Mutations in an antibody Fv against bacterial ThiS

The surface this antibody covers on ThiS, a bacterial thiamine biosynthesis protein, is mostly loop, with some strand and helix. It combines a hydrophobic patch around a phenylalanine with two glutamates, an arginine and the start of the C-terminal tail. Every structure and outcome here is computed, with nothing measured in an assay.

Target sequence: MTVWLNSEQKQLEDPTCLAEALARWQPPGEGFAIAINDVFVPRANYAATQLRDGDQIELLVPMQGG

Starting design: VH: QVQLVQSGAEVKKPGSSVKVSCKASGYTFSIFFLHWVRQAPGQGLEWMGEIFPKYGGTDYNQRFKGRVTITADESTSTAYMELSSLRSEDTAVYYCARDGVDGINAFAIWGQGTLVTVSS VL: DIVMTQTPLSLSVTPGQPASISCRSSQSLEGSYLANSVHWYLQKPGQSPQLLIYEISNRFSGVPDRFSGSGSGTDFTLKISRVEAEDVGVYYCMQPSPYMDTFGQGTKLEIK

A model of the two together, with the target as the first chain:
């Protein structure tokens, strides 16, 4: 299946949950926020969230503020 | 400077509610998690929950289930923690803290703390 | 929920001597989407907590190099190579988890 991570196309096996995708992508740290199709996903729900073909995933990493 | 400034100390009766504010400055409030941590007198730190202000999305420590509500007002860069049905065991210093050392859930910035005393 | 267990709960150290604080988690997060990570905080008397070490071994800005962290799996250690008077306070470990952030009970460091 194909999903989008911050406008970058990603290929995943079907089925894949959000927790598995994050383990594969290795985003920095664990303080990031996730939204799928503009809906916030709490970290407690990552393992229970099944990804679907065409999902728009936004990963927000707070950058060092100045 | 990045700062978190909390509201002043409160004295409450059992069964009432308290709402503590945490005003942020010096950074983009909407895109950093903000956490609430409490400390009873002579005790350790206890994580209460978090909010991501851009979406208003929250997670809570199950031990406070149904009694804690965390909110944020982006227009004033202020987060709030409301604890209801207060008991004497809720007497504590309540801290807000921001995470975000390069996306790491590590609390680099802390508010000064707010003492909430619950007594009859 | 992950339980973080610190040992010792209290430590009295002669200035200039080393100190070591252990933190054990009830489960490992290795192999998950979370980094298997532990952060360390110091709360000096009358102050808010301050970050010392993040992600097991990285010193936060301004933290002296006499502080070091190590560990893996479920066992983590904070070391102070030479204790100084300003190191007095309570040390907490913390592990982020899929459900919540969990602090250890704290280790009180005193000068003897």
């Amino acid at each position: 299946m194909t999903v989008w991570l911050n406008s970058e196309q990603k290929q995943l096996e079907d089925p894949t949950c959000l927790a598995e995708a994050l383990a594969r992508w290795q985003p920095p740290g664990e303080g990031f926020a996730i939204a799928i199709n503009d809906v916030f996903v709490p970290r407690a729900n990552y393992a229970a969230t099944q990804l679907r073909d065409g999902d728009q995933i936004e990963l927000l990493v707070p950058m060092q503020g100045g | 400077q990045v700062q978190l400034v909390q509201s002043g100390a409160e004295v409450k009766k059992p069964g009432s509610s308290v709402k503590v504010s945490c005003k942020a400055s010096g950074y983009t409030f909407s895109i950093f998690f903000l956490h609430w941590v409490r400390q009873a007198p002579g005790q350790g730190l206890e994580w209460m929950g978090e909010i991501f202000p851009k979406y208003g999305g929250t997670d809570y420590n199950q031990r406070f289930k149904g009694r804690v509500t965390i909110t944020a007002d982006e227009s004033t860069s202020t987060a709030y923690m409301e604890l209801s049905s207060l008991r004497s065991e809720d007497t504590a210093v309540y801290y807000c803290a921001r995470d975000g050392v390069d996306g790491i859930n590590a609390f680099a910035i802390w508010g000064q703390g707010t003492l909430v005393t619950v007594s009859s | 929920d992950i339980v973080m267990t610190q040992t010792p709960l209290s430590l009295s150290v002669t200035p200039g001597q080393p100190a070591s604080i252990s933190c054990r988690s009830s489960q490992s997060l290795e192999g998950s989407y979370l980094a298997n990570s532990v952060h360390w905080y110091l709360q000096k008397p009358g102050q808010s907590p301050q970050l010392l070490i993040y992600e097991i071994s990285n010193r936060f800005s301004g933290v002296p190099d006499r502080f070091s962290g190590s560990g893996s799996g479920t066992d983590f250690t904070l070391k102070i190579s030479r204790v100084e008077a300003e190191d007095v306070g309570v040390y907490y470990c913390m592990q982020p988890s899929p459900y919540m952030d969990t602090f250890g009970q704290g280790t009180k460091l005193e000068i003897k």

Numbering runs sequentially along each chain. At the start, heavy-chain F33, F52 and Y55 gather around target F40, while heavy-chain E50 and light-chain D101 form salt bridges with target R43. CDR-H3 and the light chain meet around target E30. Each round makes one mutation in the working design, meaning the best design so far.

Round 1. Heavy-chain G57T adds a branched side chain in CDR-H2, where the glycine only grazes target F40. Introduced into the working design, it produces a loss in predicted binding. The variant cannot be placed on the target reliably, so its contacts are unknown. The loop may need glycine's small size or backbone freedom.

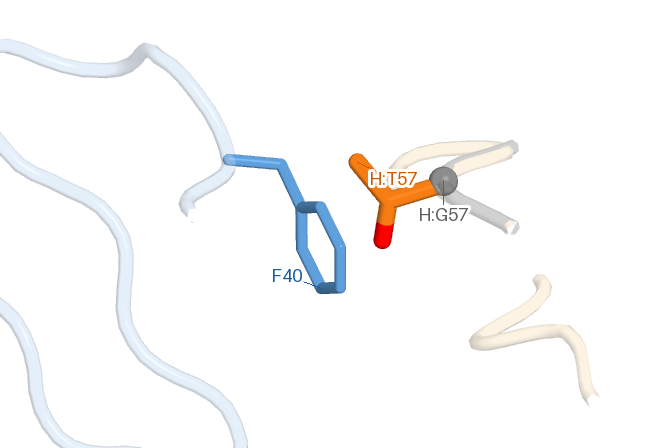
Heavy-chain G57T laid onto the earlier design's pose, with the old residue gray, the new side chain orange and target F40 blue. These views use one predicted model apiece and draw its polar contacts as dashes; the text goes by what most predictions agree on, which may be fewer bonds.

Round 2. Heavy-chain G57V puts a hydrophobic side chain on the same glycine at the edge of target F40. In the modelled complex, this variant binds less favorably than the working design. Again no dependable pose emerges. Valine resembles threonine in shape, so the hydroxyl is probably not the trouble in round 1.

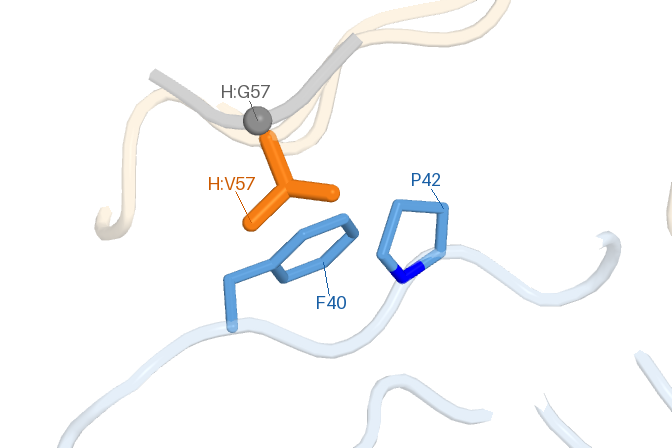
Heavy-chain G57V laid onto the earlier design's pose, with target F40 and P42.

Round 3. Heavy-chain D102G removes a CDR-H3 aspartate that brushes target P28, P62 and Q64. The mutation seems to hurt predicted binding, and the pose becomes uncertain. Such light contacts do not explain the loss, though glycine may leave the loop too flexible.

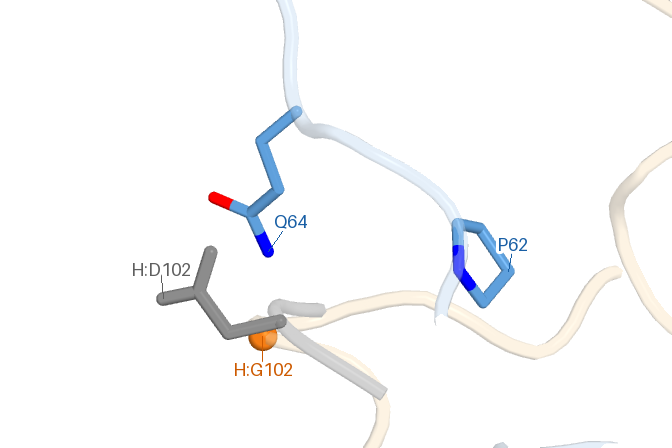
Heavy-chain D102G, with target P62 and Q64.

Round 4. Heavy-chain G57L places a longer hydrophobic side chain on the glycine that skims target F40. It produces a large loss in predicted binding, with no trustworthy pose. Threonine, valine and leucine all lose, and the largest loses most, which suggests there is little room here.

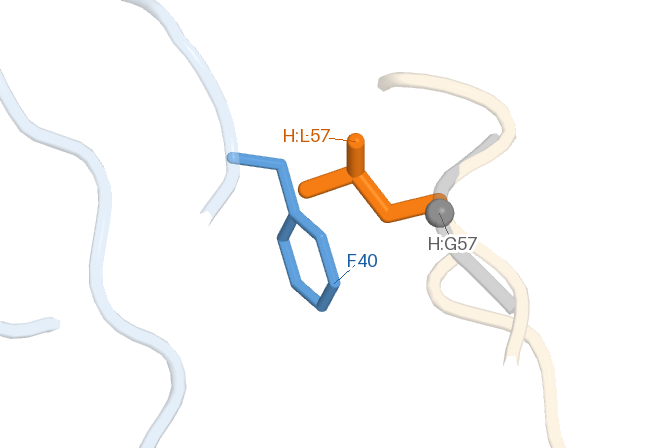
Heavy-chain G57L laid onto the earlier design's pose, with target F40.

Round 5. Heavy-chain G103H changes a CDR-H3 glycine whose backbone hydrogen bonds to the backbone of target E30 and G31. The variant is modelled to bind about as favorably as the working design, which keeps its glycine. Histidine rests against target V61, but those hydrogen bonds disappear, as does one between light-chain P98 and target A44. The new packing may roughly repay what is lost.

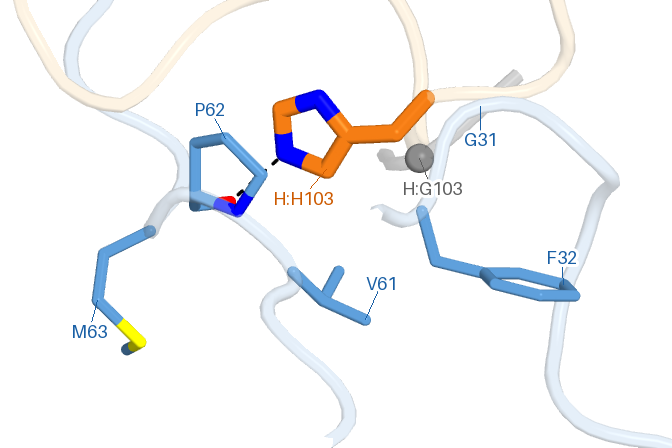
Heavy-chain G103H, with target G31, F32, V61, P62 and M63.

Round 6. Heavy-chain I104Y enlarges a CDR-H3 residue in glancing contact with target G29, E30 and G31. It looks neutral for predicted binding and is not kept. Tyrosine lies against target G29, but heavy-chain F33 leaves target G31, and light-chain S97 and D101 lose their hydrogen bond and salt bridge to target R43. The local gain is plausibly cancelled by these losses.

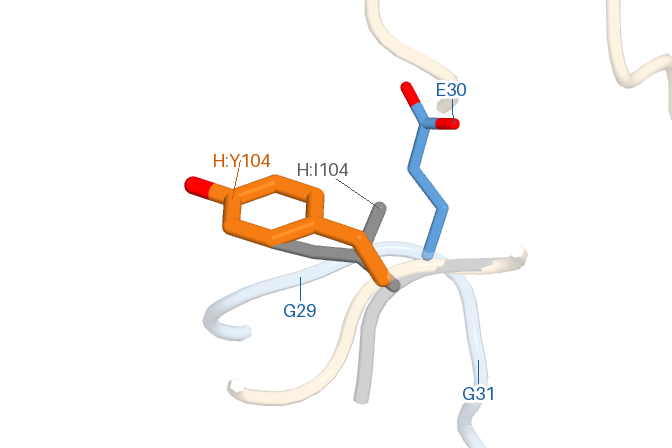
Heavy-chain I104Y, with target G29, E30 and G31.

Round 7. Heavy-chain G103F puts a phenyl ring on the glycine that pairs with the backbone of target E30 and G31. It lowers predicted binding and leaves no reliable pose. Since histidine is tolerated, glycine is not strictly required. Perhaps the larger, nonpolar ring disturbs the same pairing without finding a compensating fit.

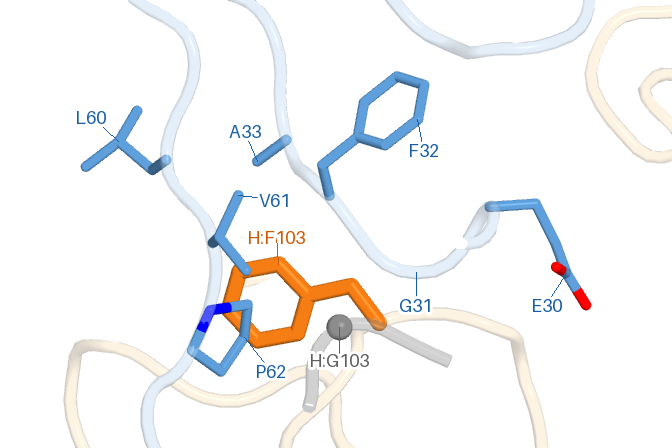
Heavy-chain G103F laid onto the earlier design's pose, with target E30 to A33 and L60 to P62.

Round 8. Heavy-chain D102M swaps the aspartate lightly touching target P28, P62 and Q64 for a flexible hydrophobic residue. The variant is computed to bind less favorably than the working design, and its placement is uncertain. With glycine and methionine both losing, the aspartate may help shape the loop, although the contacts do not show how.

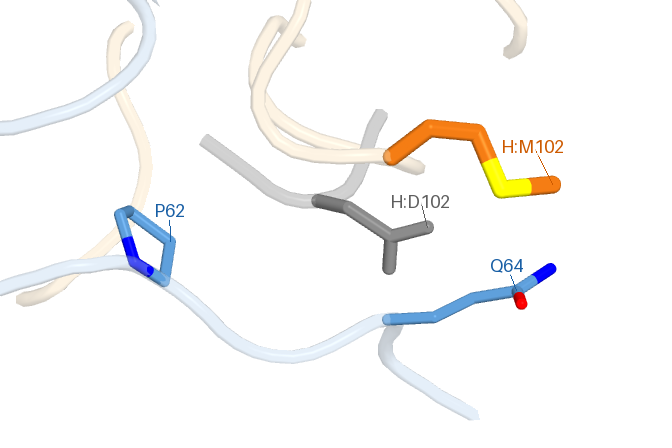
Heavy-chain D102M, with target P62 and Q64.

Round 9. Heavy-chain V101Y replaces a CDR-H3 valine that has no lasting contact with the target. The mutation appears to help predicted binding, and the variant becomes the working design. Tyrosine reaches target M63 and Q64. Next door, heavy-chain D102 gains a backbone hydrogen bond with target P62 and contact with M63, while heavy-chain I31 also settles against P62. Engaging the tail seems to outweigh two losses: the contact of heavy-chain F33 with target G31, and the hydrogen bond from light-chain S97 to target R43.

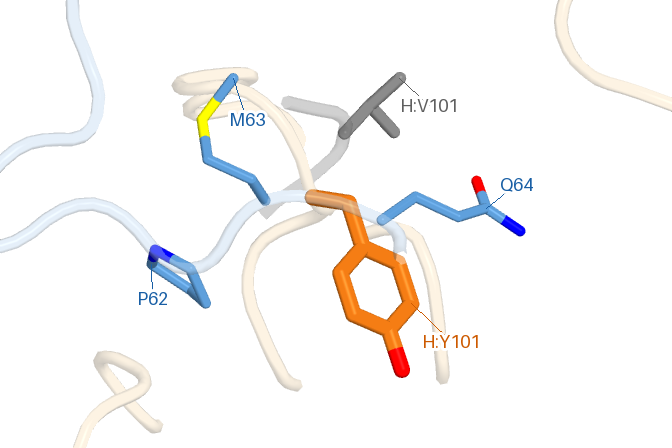
Heavy-chain V101Y, with target P62, M63 and Q64.

Round 10. Heavy-chain F33L removes a CDR-H1 ring that sits against target A33 and F40. In the new working design, it produces a loss in predicted binding. Leucine contacts target G31 instead. Heavy-chain N105 and light-chain S37 gain contacts with target G31 and E30 respectively, and light-chain S97 recovers its bond to target R43. These apparently cannot replace aromatic packing on the hydrophobic patch.

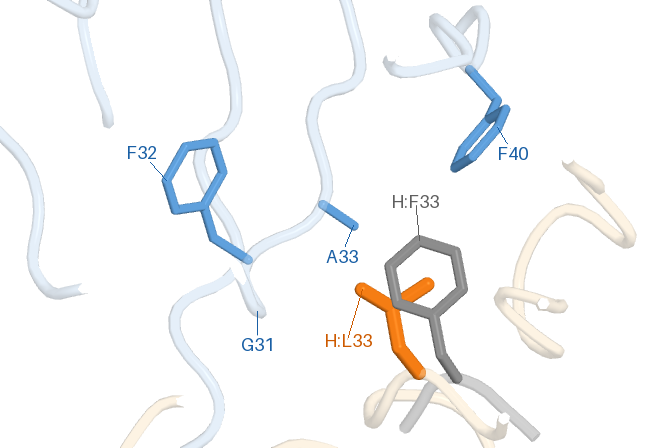
Heavy-chain F33L, with target G31, F32, A33 and F40.

Round 11. Light-chain S97G trims a CDR-L3 serine that now only skirts target R43. In the modelled complex, the variant binds far more favorably, and it becomes the working design. The glycine backbone hydrogen bonds to R43, heavy-chain F33 regains target G31, and light-chain S37 meets target E30. Light-chain P98 gives up its backbone bond with target A44. Glycine probably frees the loop to turn its backbone toward the arginine.

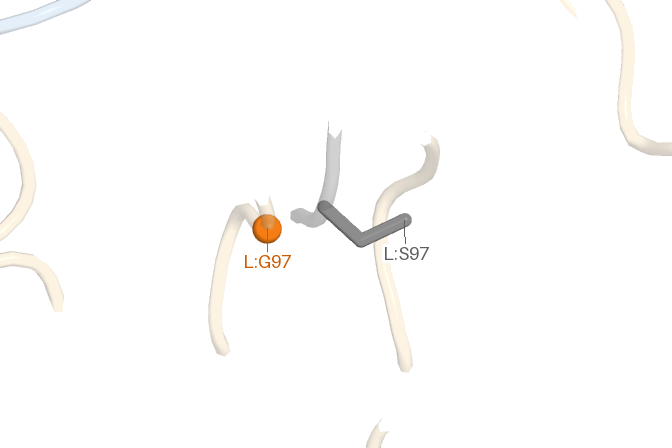
Light-chain S97G, with no target residue near enough to be drawn.

Round 12. Heavy-chain N105G removes a CDR-H3 side chain at a position that both presses against target E30 and hydrogen bonds to it through the backbone. This seems to help predicted binding and is carried forward. Glycine keeps the hydrogen bond and sheds the packing, while heavy-chain F33 again leaves target G31. A gain despite lost contacts suggests that asparagine crowds the glutamate or strains the loop.

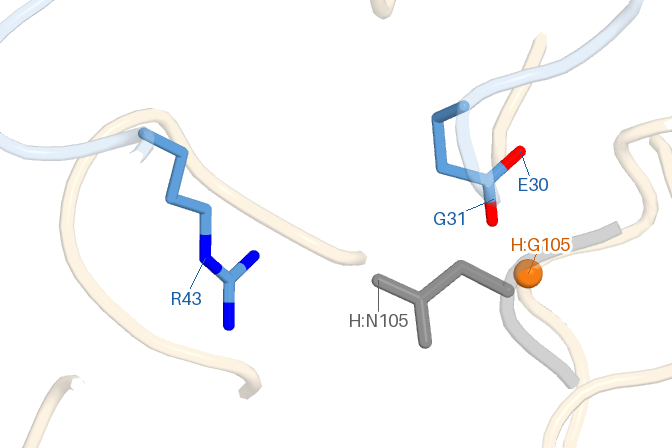
Heavy-chain N105G, with target E30, G31 and R43.

Round 13. Light-chain Y99N shortens a CDR-L3 residue that leans on target A44. It produces a large loss in predicted binding. Asparagine still touches A44, so the local contact does not explain the drop. Over in CDR-H3, heavy-chain D102 loses its hydrogen bonds to target P62 and Q64, and heavy-chain G103 its bond to target E30. In exchange, heavy-chain G100 bonds to target G31 and heavy-chain I104 touches target F32. The tyrosine may therefore help hold the neighboring loops in register.

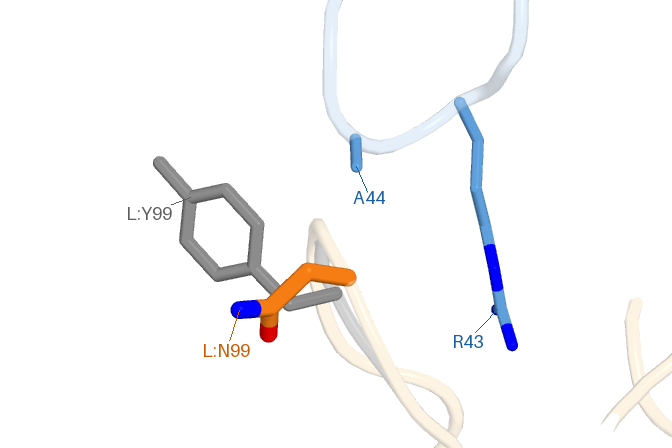
Light-chain Y99N, with target R43 and A44.

Round 14. Heavy-chain G105V adds a branched side chain to the glycine whose backbone bonds to target E30. The variant is modelled to bind far less favorably than the working design. Valine touches E30, but the hydrogen bond goes, and light-chain Y33 loses contact with that glutamate. Like round 12, this suggests a tight space, now with nonpolar bulk displacing a polar partner of a charged residue.

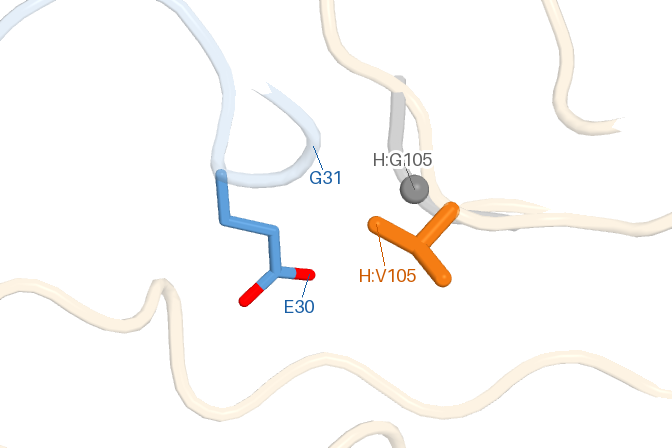
Heavy-chain G105V, with target E30 and G31.

Round 15. Light-chain M100S puts a small polar residue in place of a CDR-L3 methionine at the fringe of target R43. It seems neutral for predicted binding, so the methionine stays. Serine makes the same marginal contact, suggesting that this side chain contributes little to the interface.

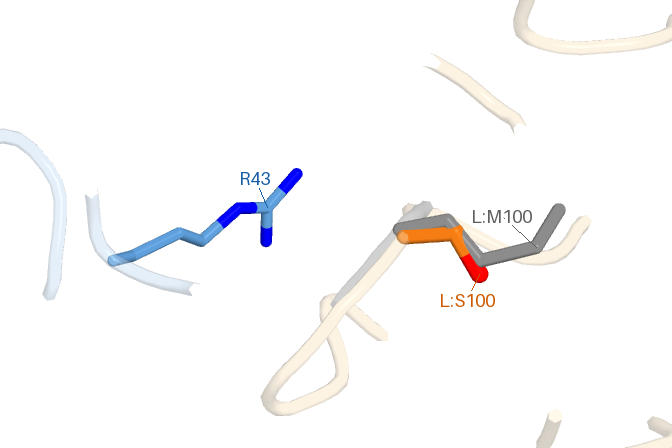
Light-chain M100S, with target R43.

The best design overall carries heavy-chain V101Y/N105G and light-chain S97G. It is predicted to bind far better than the start, and its interface is modelled with confidence.

Final design: VH: QVQLVQSGAEVKKPGSSVKVSCKASGYTFSIFFLHWVRQAPGQGLEWMGEIFPKYGGTDYNQRFKGRVTITADESTSTAYMELSSLRSEDTAVYYCARDGYDGIGAFAIWGQGTLVTVSS VL: DIVMTQTPLSLSVTPGQPASISCRSSQSLEGSYLANSVHWYLQKPGQSPQLLIYEISNRFSGVPDRFSGSGSGTDFTLKISRVEAEDVGVYYCMQPGPYMDTFGQGTKLEIK

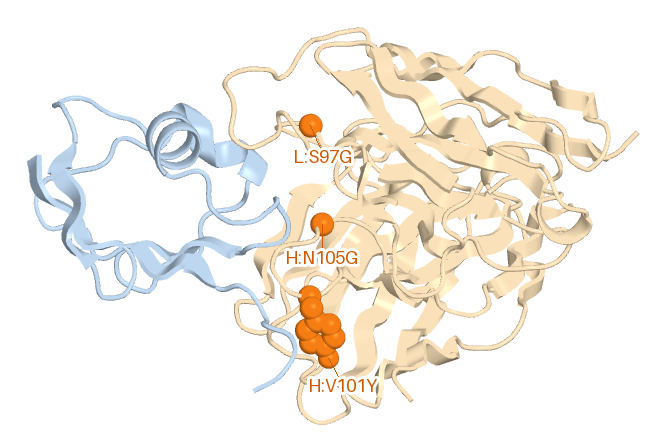
The whole final complex, with the target pale blue, the binder pale orange and the side chains that differ from the start as orange spheres.

Against ThiS, the predictions favor aromatic side chains on the hydrophobic patch and the tail. Heavy-chain F33, F52 and Y55 cover target F40 and its neighbors, though only F33 is tested here. Heavy-chain Y101 reaches target M63 and Q64, with heavy-chain D102 hydrogen bonding to the tail's backbone. Beside target A44, tyrosine is strongly preferred to asparagine at light-chain 99.

Around the charged residues, the predictions favor polar partners and an unobstructed backbone. Target R43 takes salt bridges from heavy-chain E50 and light-chain D101, plus a backbone hydrogen bond from light-chain G97. Target E30 takes hydrogen bonds from heavy-chain G103 and G105 and light-chain S37 and H39. The changes to avoid, on these predictions, are added bulk at heavy-chain 57 or 105, phenylalanine at heavy-chain 103, glycine or methionine at heavy-chain 102, and loss of the ring at heavy-chain 33 or light-chain 99.